# Substitutions in an antibody Fv against a Bacillales group-specific protein

The starting design was an antibody Fv, comprising heavy-chain (HC) and light-chain (LC) variable domains, set against a group-specific protein from Bacillales. All structures and binding outcomes were predicted, not measured. Numbering is sequential along each chain.

Target: MIQVQIDEKQVLDIARNEIKAKLEKVESEFVFWDLKTLCEKTCMSRSFVLETFFFLPDFPRHKVGTKWLIPAKEASEFLLKWLKQQPRS

Starting design: VH: EVQLVQSGAEVKKPGASVKVSCKASGYTFTSSAMHWVRQAPGQGLEWIGGILPFNGQAYYRRKFQGRVTMTADTSTSTVYMELSSLRSEDTAVYYCARLNLDDDKSGPYLDYWGQGTLVTVSS VL: DVQVTQSPSSLSASVGDRVTITCRSSQSLYDDDGYNSLSWYLHKPGKAPQLLIYDASKRASGVPDRFSGSGSGTDFTLTISSLQPEDFATYYCLQYYERPYTFGQGTKVEIK

The predicted pose of the binder on its target:
Amino acid sequence: MIQVQIDEKQVLDIARNEIKAKLEKVESEFVFWDLKTLCEKTCMSRSFVLETFFFLPDFPRHKVGTKWLIPAKEASEFLLKWLKQQPRS
Amino acid sequence: EVQLVQSGAEVKKPGASVKVSCKASGYTFTSSAMHWVRQAPGQGLEWIGGILPFNGQAYYRRKFQGRVTMTADTSTSTVYMELSSLRSEDTAVYYCARLNLDDDKSGPYLDYWGQGTLVTVSS
Amino acid sequence: DVQVTQSPSSLSASVGDRVTITCRSSQSLYDDDGYNSLSWYLHKPGKAPQLLIYDASKRASGVPDRFSGSGSGTDFTLTISSLQPEDFATYYCLQYYERPYTFGQGTKVEIK
């Protein structure tokens, strides 16, 4: 006689991991970036970002307290246009 | 290794202009910004502005806006700073200083400096 | 504009002394990534300024271990743990958090 048992703890652990993975995915798709995320997403050094385009008047950025928040979609659109204006050499 | 060599001392009369050069070597010229800092006699260091050689974009401290022009010549790896309408209070040692754009983990600090150029403005 | 103020304006010390110089900013230089945009320089008459510390606490290449930086936000300190003959100079902090970049007024370290 073969008896099959379902481990309730194992089912709960799988469910917890799936919920955690979904929450991490939602958190990673930010509407706004901080300065660190801007550098990571653009593959640009922090020094390059701050020295070149970050403080241009038309670069989308907002200071809330001591923190910079960068609207990701608007920043991406700006950077595509800004890059086309840079020397190719 | 990294070297910034500036042009020699200048003596000017009030109302004239001066153009100081800063020749860079030992690194990729277009991978860095170049800033200018001065020190008047008995005073501290004062930031003037900077330039990005790769696109020619320059930015100046407000008190110098309209009197200072910075240019870069990538073919000679040289940055120039021209200061016009000179006054006696512009008497100072002028330094160029490099800012490395490739630093991934820090902000835009000045790491290497030229030897300085004395500009004397006297009647 | 961000202002930085150094203290003291001058000090006298002997070789081997521990020296502490402070720099206070009119606003926080801290960003949310944990960086403090403050550097320290050594300057001797007739010489180019020399970078000692960047990001408040990071020692530049070739700078001796006796130089250390600390602090965050608005209050920063340069410490020389055992003063050497070549350390008699004027020291400057520089904020590079925002333009215009601004120096402290300087601290002259003189031999006693």

The Fv sat over the target helix spanning R46 to T52. Target E51 took hydrogen bonds from HC H35, HC Y59 and LC Y101, while the CDR-H3 backbone bonded to target S45, S47 and F48. HC F54 lay against target F48 and T52, and the acidic CDR-L1 formed salt bridges with target R46 and K67. Each step modified the best design so far, termed the incumbent.

## Step 1: HC L52I and LC Y101R

HC L52 had rested against target T52, and LC Y101 had hydrogen-bonded to target E51. Per the model, binding after both substitutions moved upward, and the variant became the incumbent.

HC I52 reached target E51 as well as T52. LC R101 formed a salt bridge with target E51, replacing one from LC R99. A positive charge here plausibly suited the surrounded carboxylate, although neither substitution was tested alone.

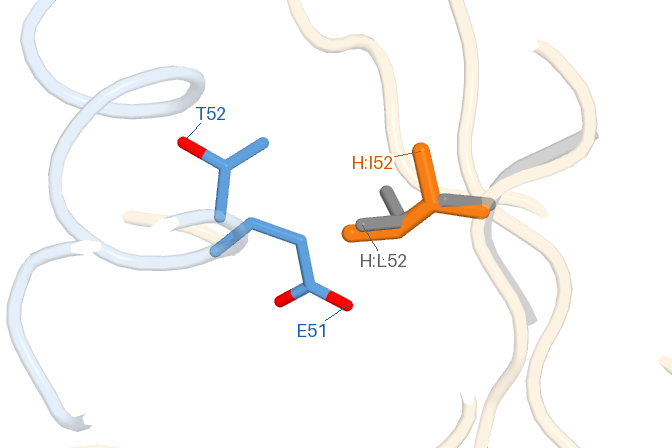
HC L52I beside target E51 and T52, with the old side chain gray, the new one orange and target residues blue. In every panel, a dashed line is a polar contact in that particular model; the description keeps to bonds found in a majority of the models.

## Step 2: HC P108S and LC R99S

HC P108 had contacted target L50, and LC R99 had bonded to the backbone of target E51. Versus the incumbent, the variant was predicted to bind worse and was discarded.

HC S108 lay against target E51, while LC S99 made no lasting contact. The lost hydrogen bond, the loss of proline's rigidity and nonpolar surface, or both may have been responsible.

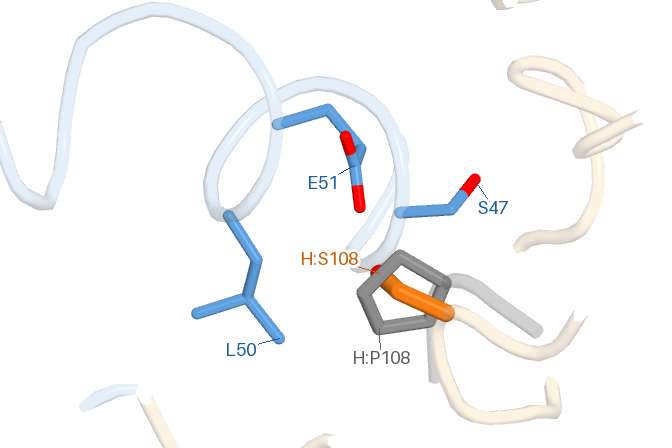
HC P108S with target S47, L50 and E51.

## Step 3: HC I52L and HC L99V

HC I52 had touched target E51 and T52, and HC L99 had also abutted that glutamate. The variant gave parity in predicted affinity, so the incumbent stayed.

HC L52 kept only target T52, and HC V99 grazed target E51. HC P108 gained contact with the glutamate, possibly compensating.

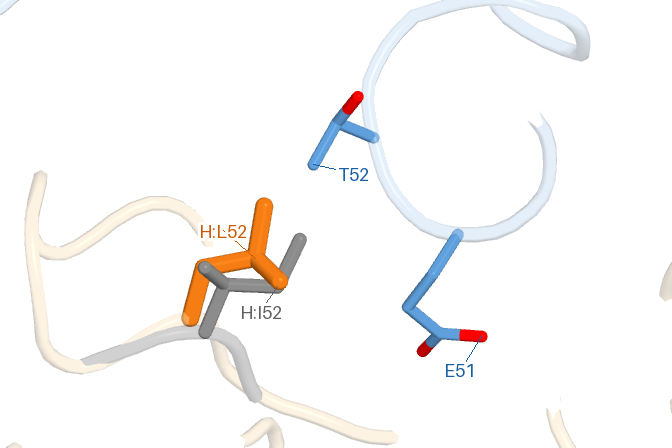
HC I52L with target E51 and T52.

## Step 4: HC H35N and HC G107E

HC H35 had hydrogen-bonded to target E51, whereas HC G107 had only skimmed target R46 and S47. Carrying both substitutions, the binder formed a weaker modelled interaction than the incumbent and was set aside.

HC E107 gained a salt bridge with target R46, and LC R99 regained one with target E51, which HC N35 scarcely reached. Losing the histidine's bond may have outweighed both ion pairs, or the loop may have needed glycine's flexibility.

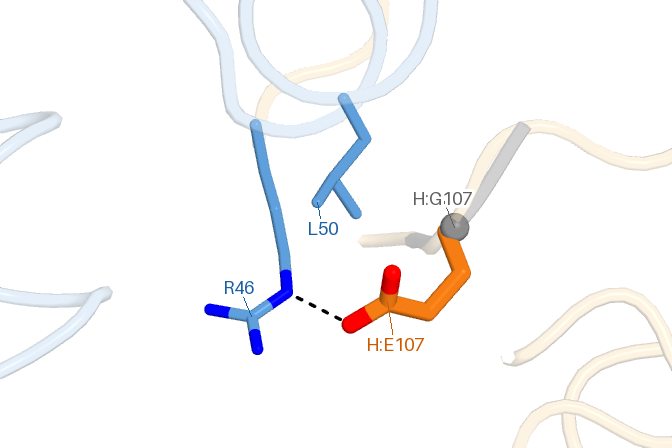
HC G107E with target R46 and L50.

## Step 5: HC I52L and HC N100V

HC I52 had lain against target E51 and T52, and HC N100 had made a backbone hydrogen bond to target S47. Computed binding moved neither up nor down, leaving the incumbent in place.

HC L52 touched only target T52. HC V100 and L101 lacked the bonds to target S47, but HC S106 and G107 supplied others, suggesting that the loop could hold this serine in several ways.

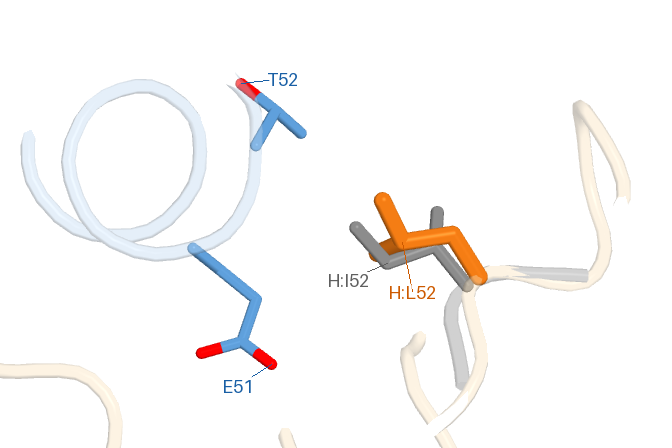
HC I52L beside target E51 and T52.

## Step 6: HC N55S and LC D32K

HC N55 had bonded to target Q86 and touched target P87. LC D32 had paired with target K67, despite lying near target D34. The variant was expected to bind worse than the incumbent and was dropped.

HC S55 hardly reached either partner, LC K32 placed a positive charge beside target K67, and two backbone bonds to target S47 disappeared. Repulsion and lost hydrogen bonding were both plausible causes.

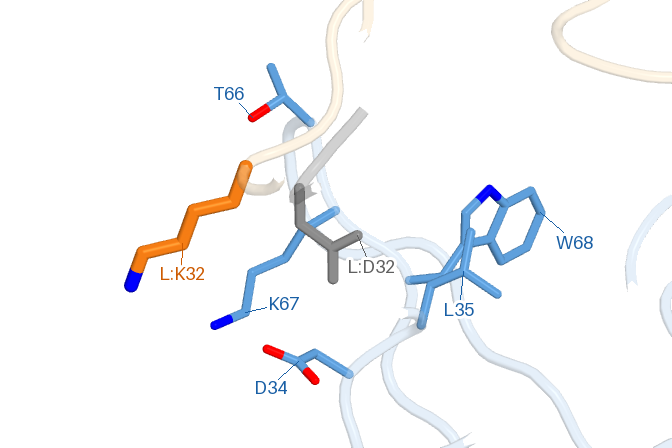
LC D32K with target D34, L35, T66, K67 and W68.

## Step 7: HC Q57N

HC Q57 had hydrogen-bonded to the backbone of target T52. The substitution left predicted affinity level with the incumbent and was not retained.

Shorter by one methylene, HC N57 made no persistent contact, so the bond apparently contributed little.

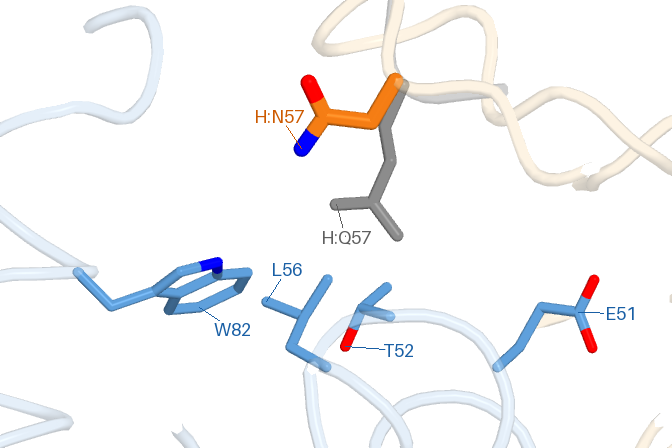
HC Q57N with target E51, T52, L56 and W82.

## Step 8: HC I52V

HC I52 had contacted target E51 and T52. With valine there, the modelled interaction matched that of the incumbent, which was kept.

HC V52 preserved both contacts, suggesting that a smaller branched side chain sufficed. Elsewhere, three backbone bonds to target S47 were lost and LC E98 gained a salt bridge with target K63.

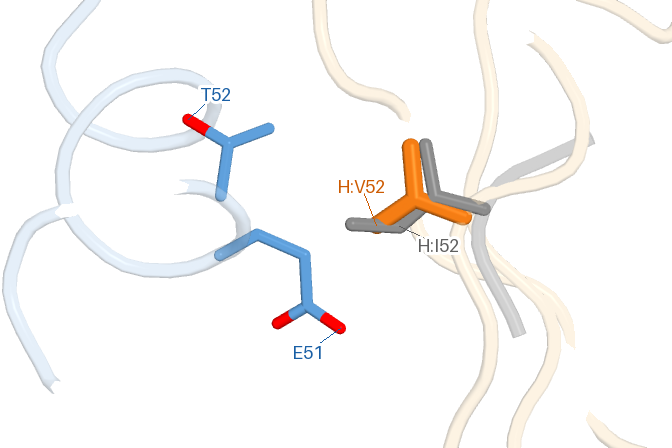
HC I52V with target E51 and T52.

## Step 9: LC D31Y

LC D31 had formed a salt bridge with target R46. Per the model, binding rose relative to the incumbent, and the substitution was carried forward.

LC Y31 settled against target L35, L50 and W68, while LC D33 lost its contacts with target L35 and K36. Covering this hydrophobic patch with an aromatic ring was probably worth more than the original ion pair.

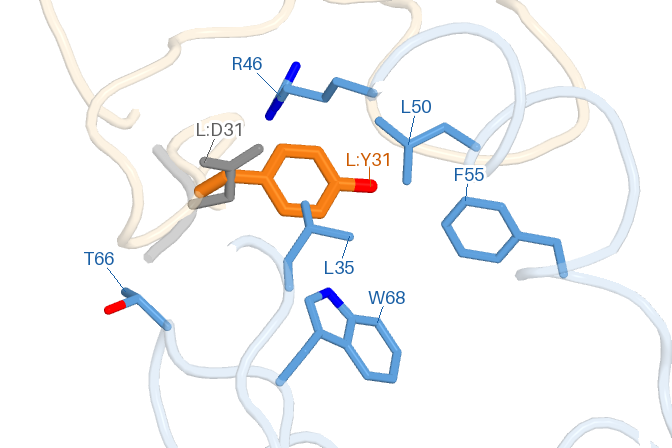
LC D31Y with target L35, R46, L50, F55, T66 and W68.

## Step 10: HC S106T and LC D33I

In the new incumbent, both residues had engaged target R46, HC S106 by a backbone hydrogen bond and LC D33 by a salt bridge. The variant was predicted to bind less well and was rejected.

HC T106 bonded to target R46 and S47, and LC I33 lay against target L35 and K36. Although LC D55 took up a bridge to target R46, HC L101 and D103 lost bonds to target S47. Those losses or the removal of LC D33 could explain the decline.

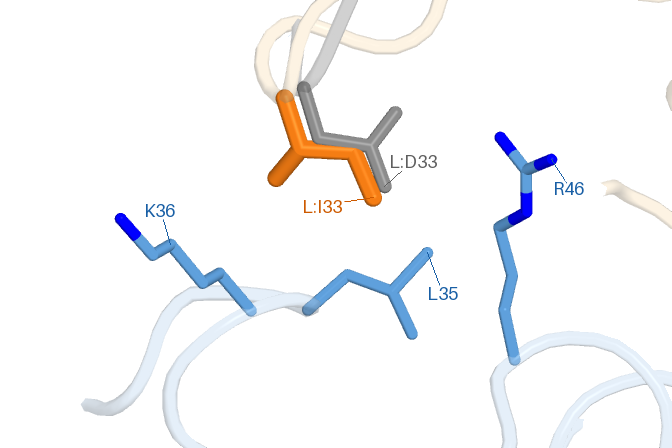
LC D33I with target L35, K36 and R46.

## Step 11: HC I52H

HC I52 had sat against target E51 and T52. Histidine gave a large loss in predicted affinity, and the incumbent stood.

HC H52 contacted target F48 and T52, while HC A33 lost target E51 and HC F54 lost target T52. The polar ring probably disturbed a site that accommodated aliphatic side chains.

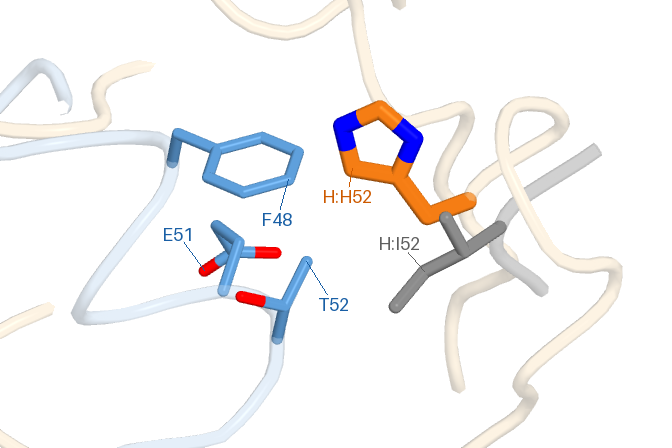
HC I52H with target F48, E51 and T52.

## Step 12: HC L101T and HC D104T

HC L101 had leaned on target F48 and E51 and made backbone bonds to target S45 and S47. HC D104 had touched target S45. Carrying both threonines, the binder formed a far weaker computed interaction than the incumbent and was discarded.

HC T104 added a backbone bond to target R46, but HC T101 had no stable contact, and HC N100 and D103 released target S47. Removing leucine may have unseated the loop, though its effect was not isolated.

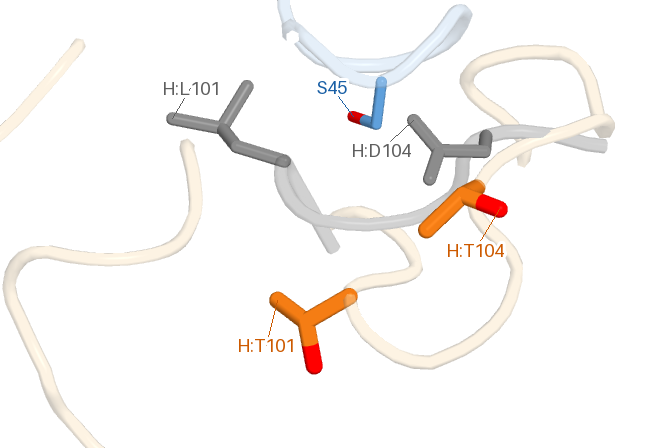
HC L101T and HC D104T near target S45, with the old binder superposed on the new pose.

## Step 13: LC Y31D and LC G34I

LC Y31 had covered target L35, L50 and W68, whereas LC G34 had no consistent partner. Modelled binding moved downward, so the incumbent remained.

LC D31 merely brushed target T66, K67 and W68, as LC I34 did target R46. That arginine lost its bonds with HC S106 and LC D33. Given step 9, uncovering the hydrophobic patch likely contributed.

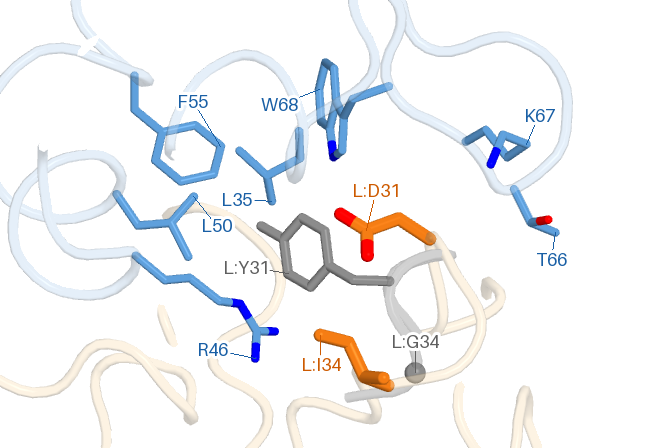
LC Y31D and LC G34I with target L35, R46, L50, F55, T66, K67 and W68.

## Step 14: HC I52L and HC N100D

HC I52 had touched target E51 and T52, and HC N100 had made a backbone bond to target S47. Versus the incumbent, the variant was predicted to bind equally well and was not adopted.

HC L52 retained only target T52, and neither HC D100 nor HC L101 bonded to target S47. Those particular bonds appeared dispensable.

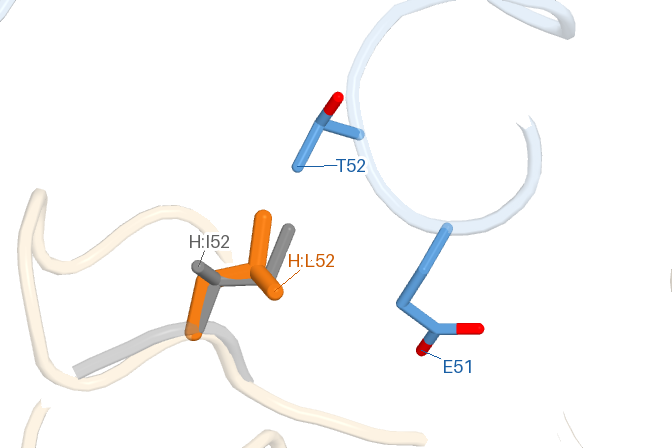
HC I52L next to target E51 and T52.

## Step 15: HC A33R and HC H35N

HC A33 had abutted target E51, and HC H35 had hydrogen-bonded to it. The variant showed a large loss in predicted affinity against the incumbent and was dropped.

No reliable binding arrangement emerged, so contacts could not explain the result. Arginine may have been too bulky despite its complementary charge, and HC H35N had also featured in the decline at step 4.

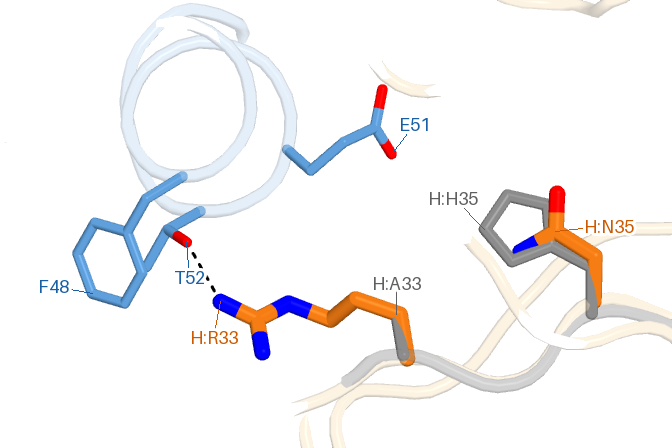
HC A33R and HC H35N with target F48, E51 and T52.

## Step 16: HC D103R and LC E98Y

HC D103 had made backbone bonds to target S47, and LC E98 had rested on target F55. Carrying both substitutions, the binder formed a stronger predicted interaction than the incumbent and replaced it.

HC R103 kept those bonds and added one to the backbone of target R46, while LC Y98 hydrogen-bonded to target K63. Either addition may have helped; the arginine formed no salt bridge.

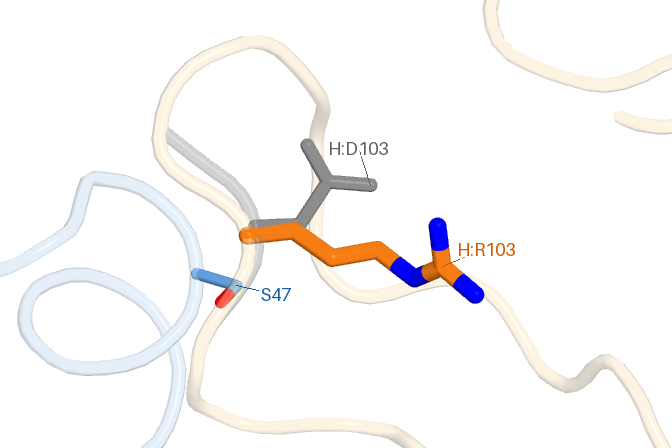
HC D103R with target S47.

## The design carrying HC L52I and D103R with LC D31Y, E98Y and Y101R

The best design combined steps 1, 9 and 16. It was predicted to bind far better than the starting design, with a confidently modelled interface.

Final design: VH: EVQLVQSGAEVKKPGASVKVSCKASGYTFTSSAMHWVRQAPGQGLEWIGGIIPFNGQAYYRRKFQGRVTMTADTSTSTVYMELSSLRSEDTAVYYCARLNLDRDKSGPYLDYWGQGTLVTVSS VL: DVQVTQSPSSLSASVGDRVTITCRSSQSLYYDDGYNSLSWYLHKPGKAPQLLIYDASKRASGVPDRFSGSGSGTDFTLTISSLQPEDFATYYCLQYYYRPRTFGQGTKVEIK

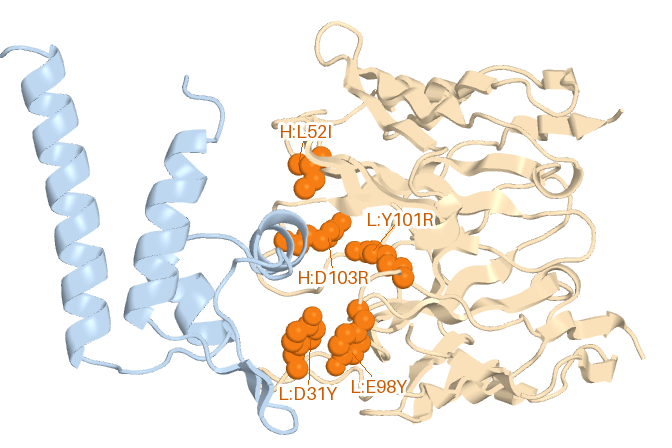
The final complex, with the target pale blue, the binder pale orange and side chains differing from the start as orange spheres.

The predictions favored enclosing target E51 with hydrogen-bond donors at HC 35 and 59, a small residue at HC 33 and probably arginine at LC 101. The clearest preferences, supported by single substitutions, were for a branched aliphatic residue at HC 52 and tyrosine at LC 31 over target L35, L50 and W68.

Paired substitutions gave more tentative support to leucine at HC 101, with the CDR-H3 backbone held along target S45 to F48, and to acidic residues at LC 32 and 33 facing target K67 and R46. Arginine at HC 103 and tyrosine at LC 98 were favored together, while HC 57, 99 and 100 tolerated the replacements tried. The predictions argued most strongly against histidine at HC 52, arginine at HC 33 combined with loss of HC H35, and threonines at both HC 101 and 104.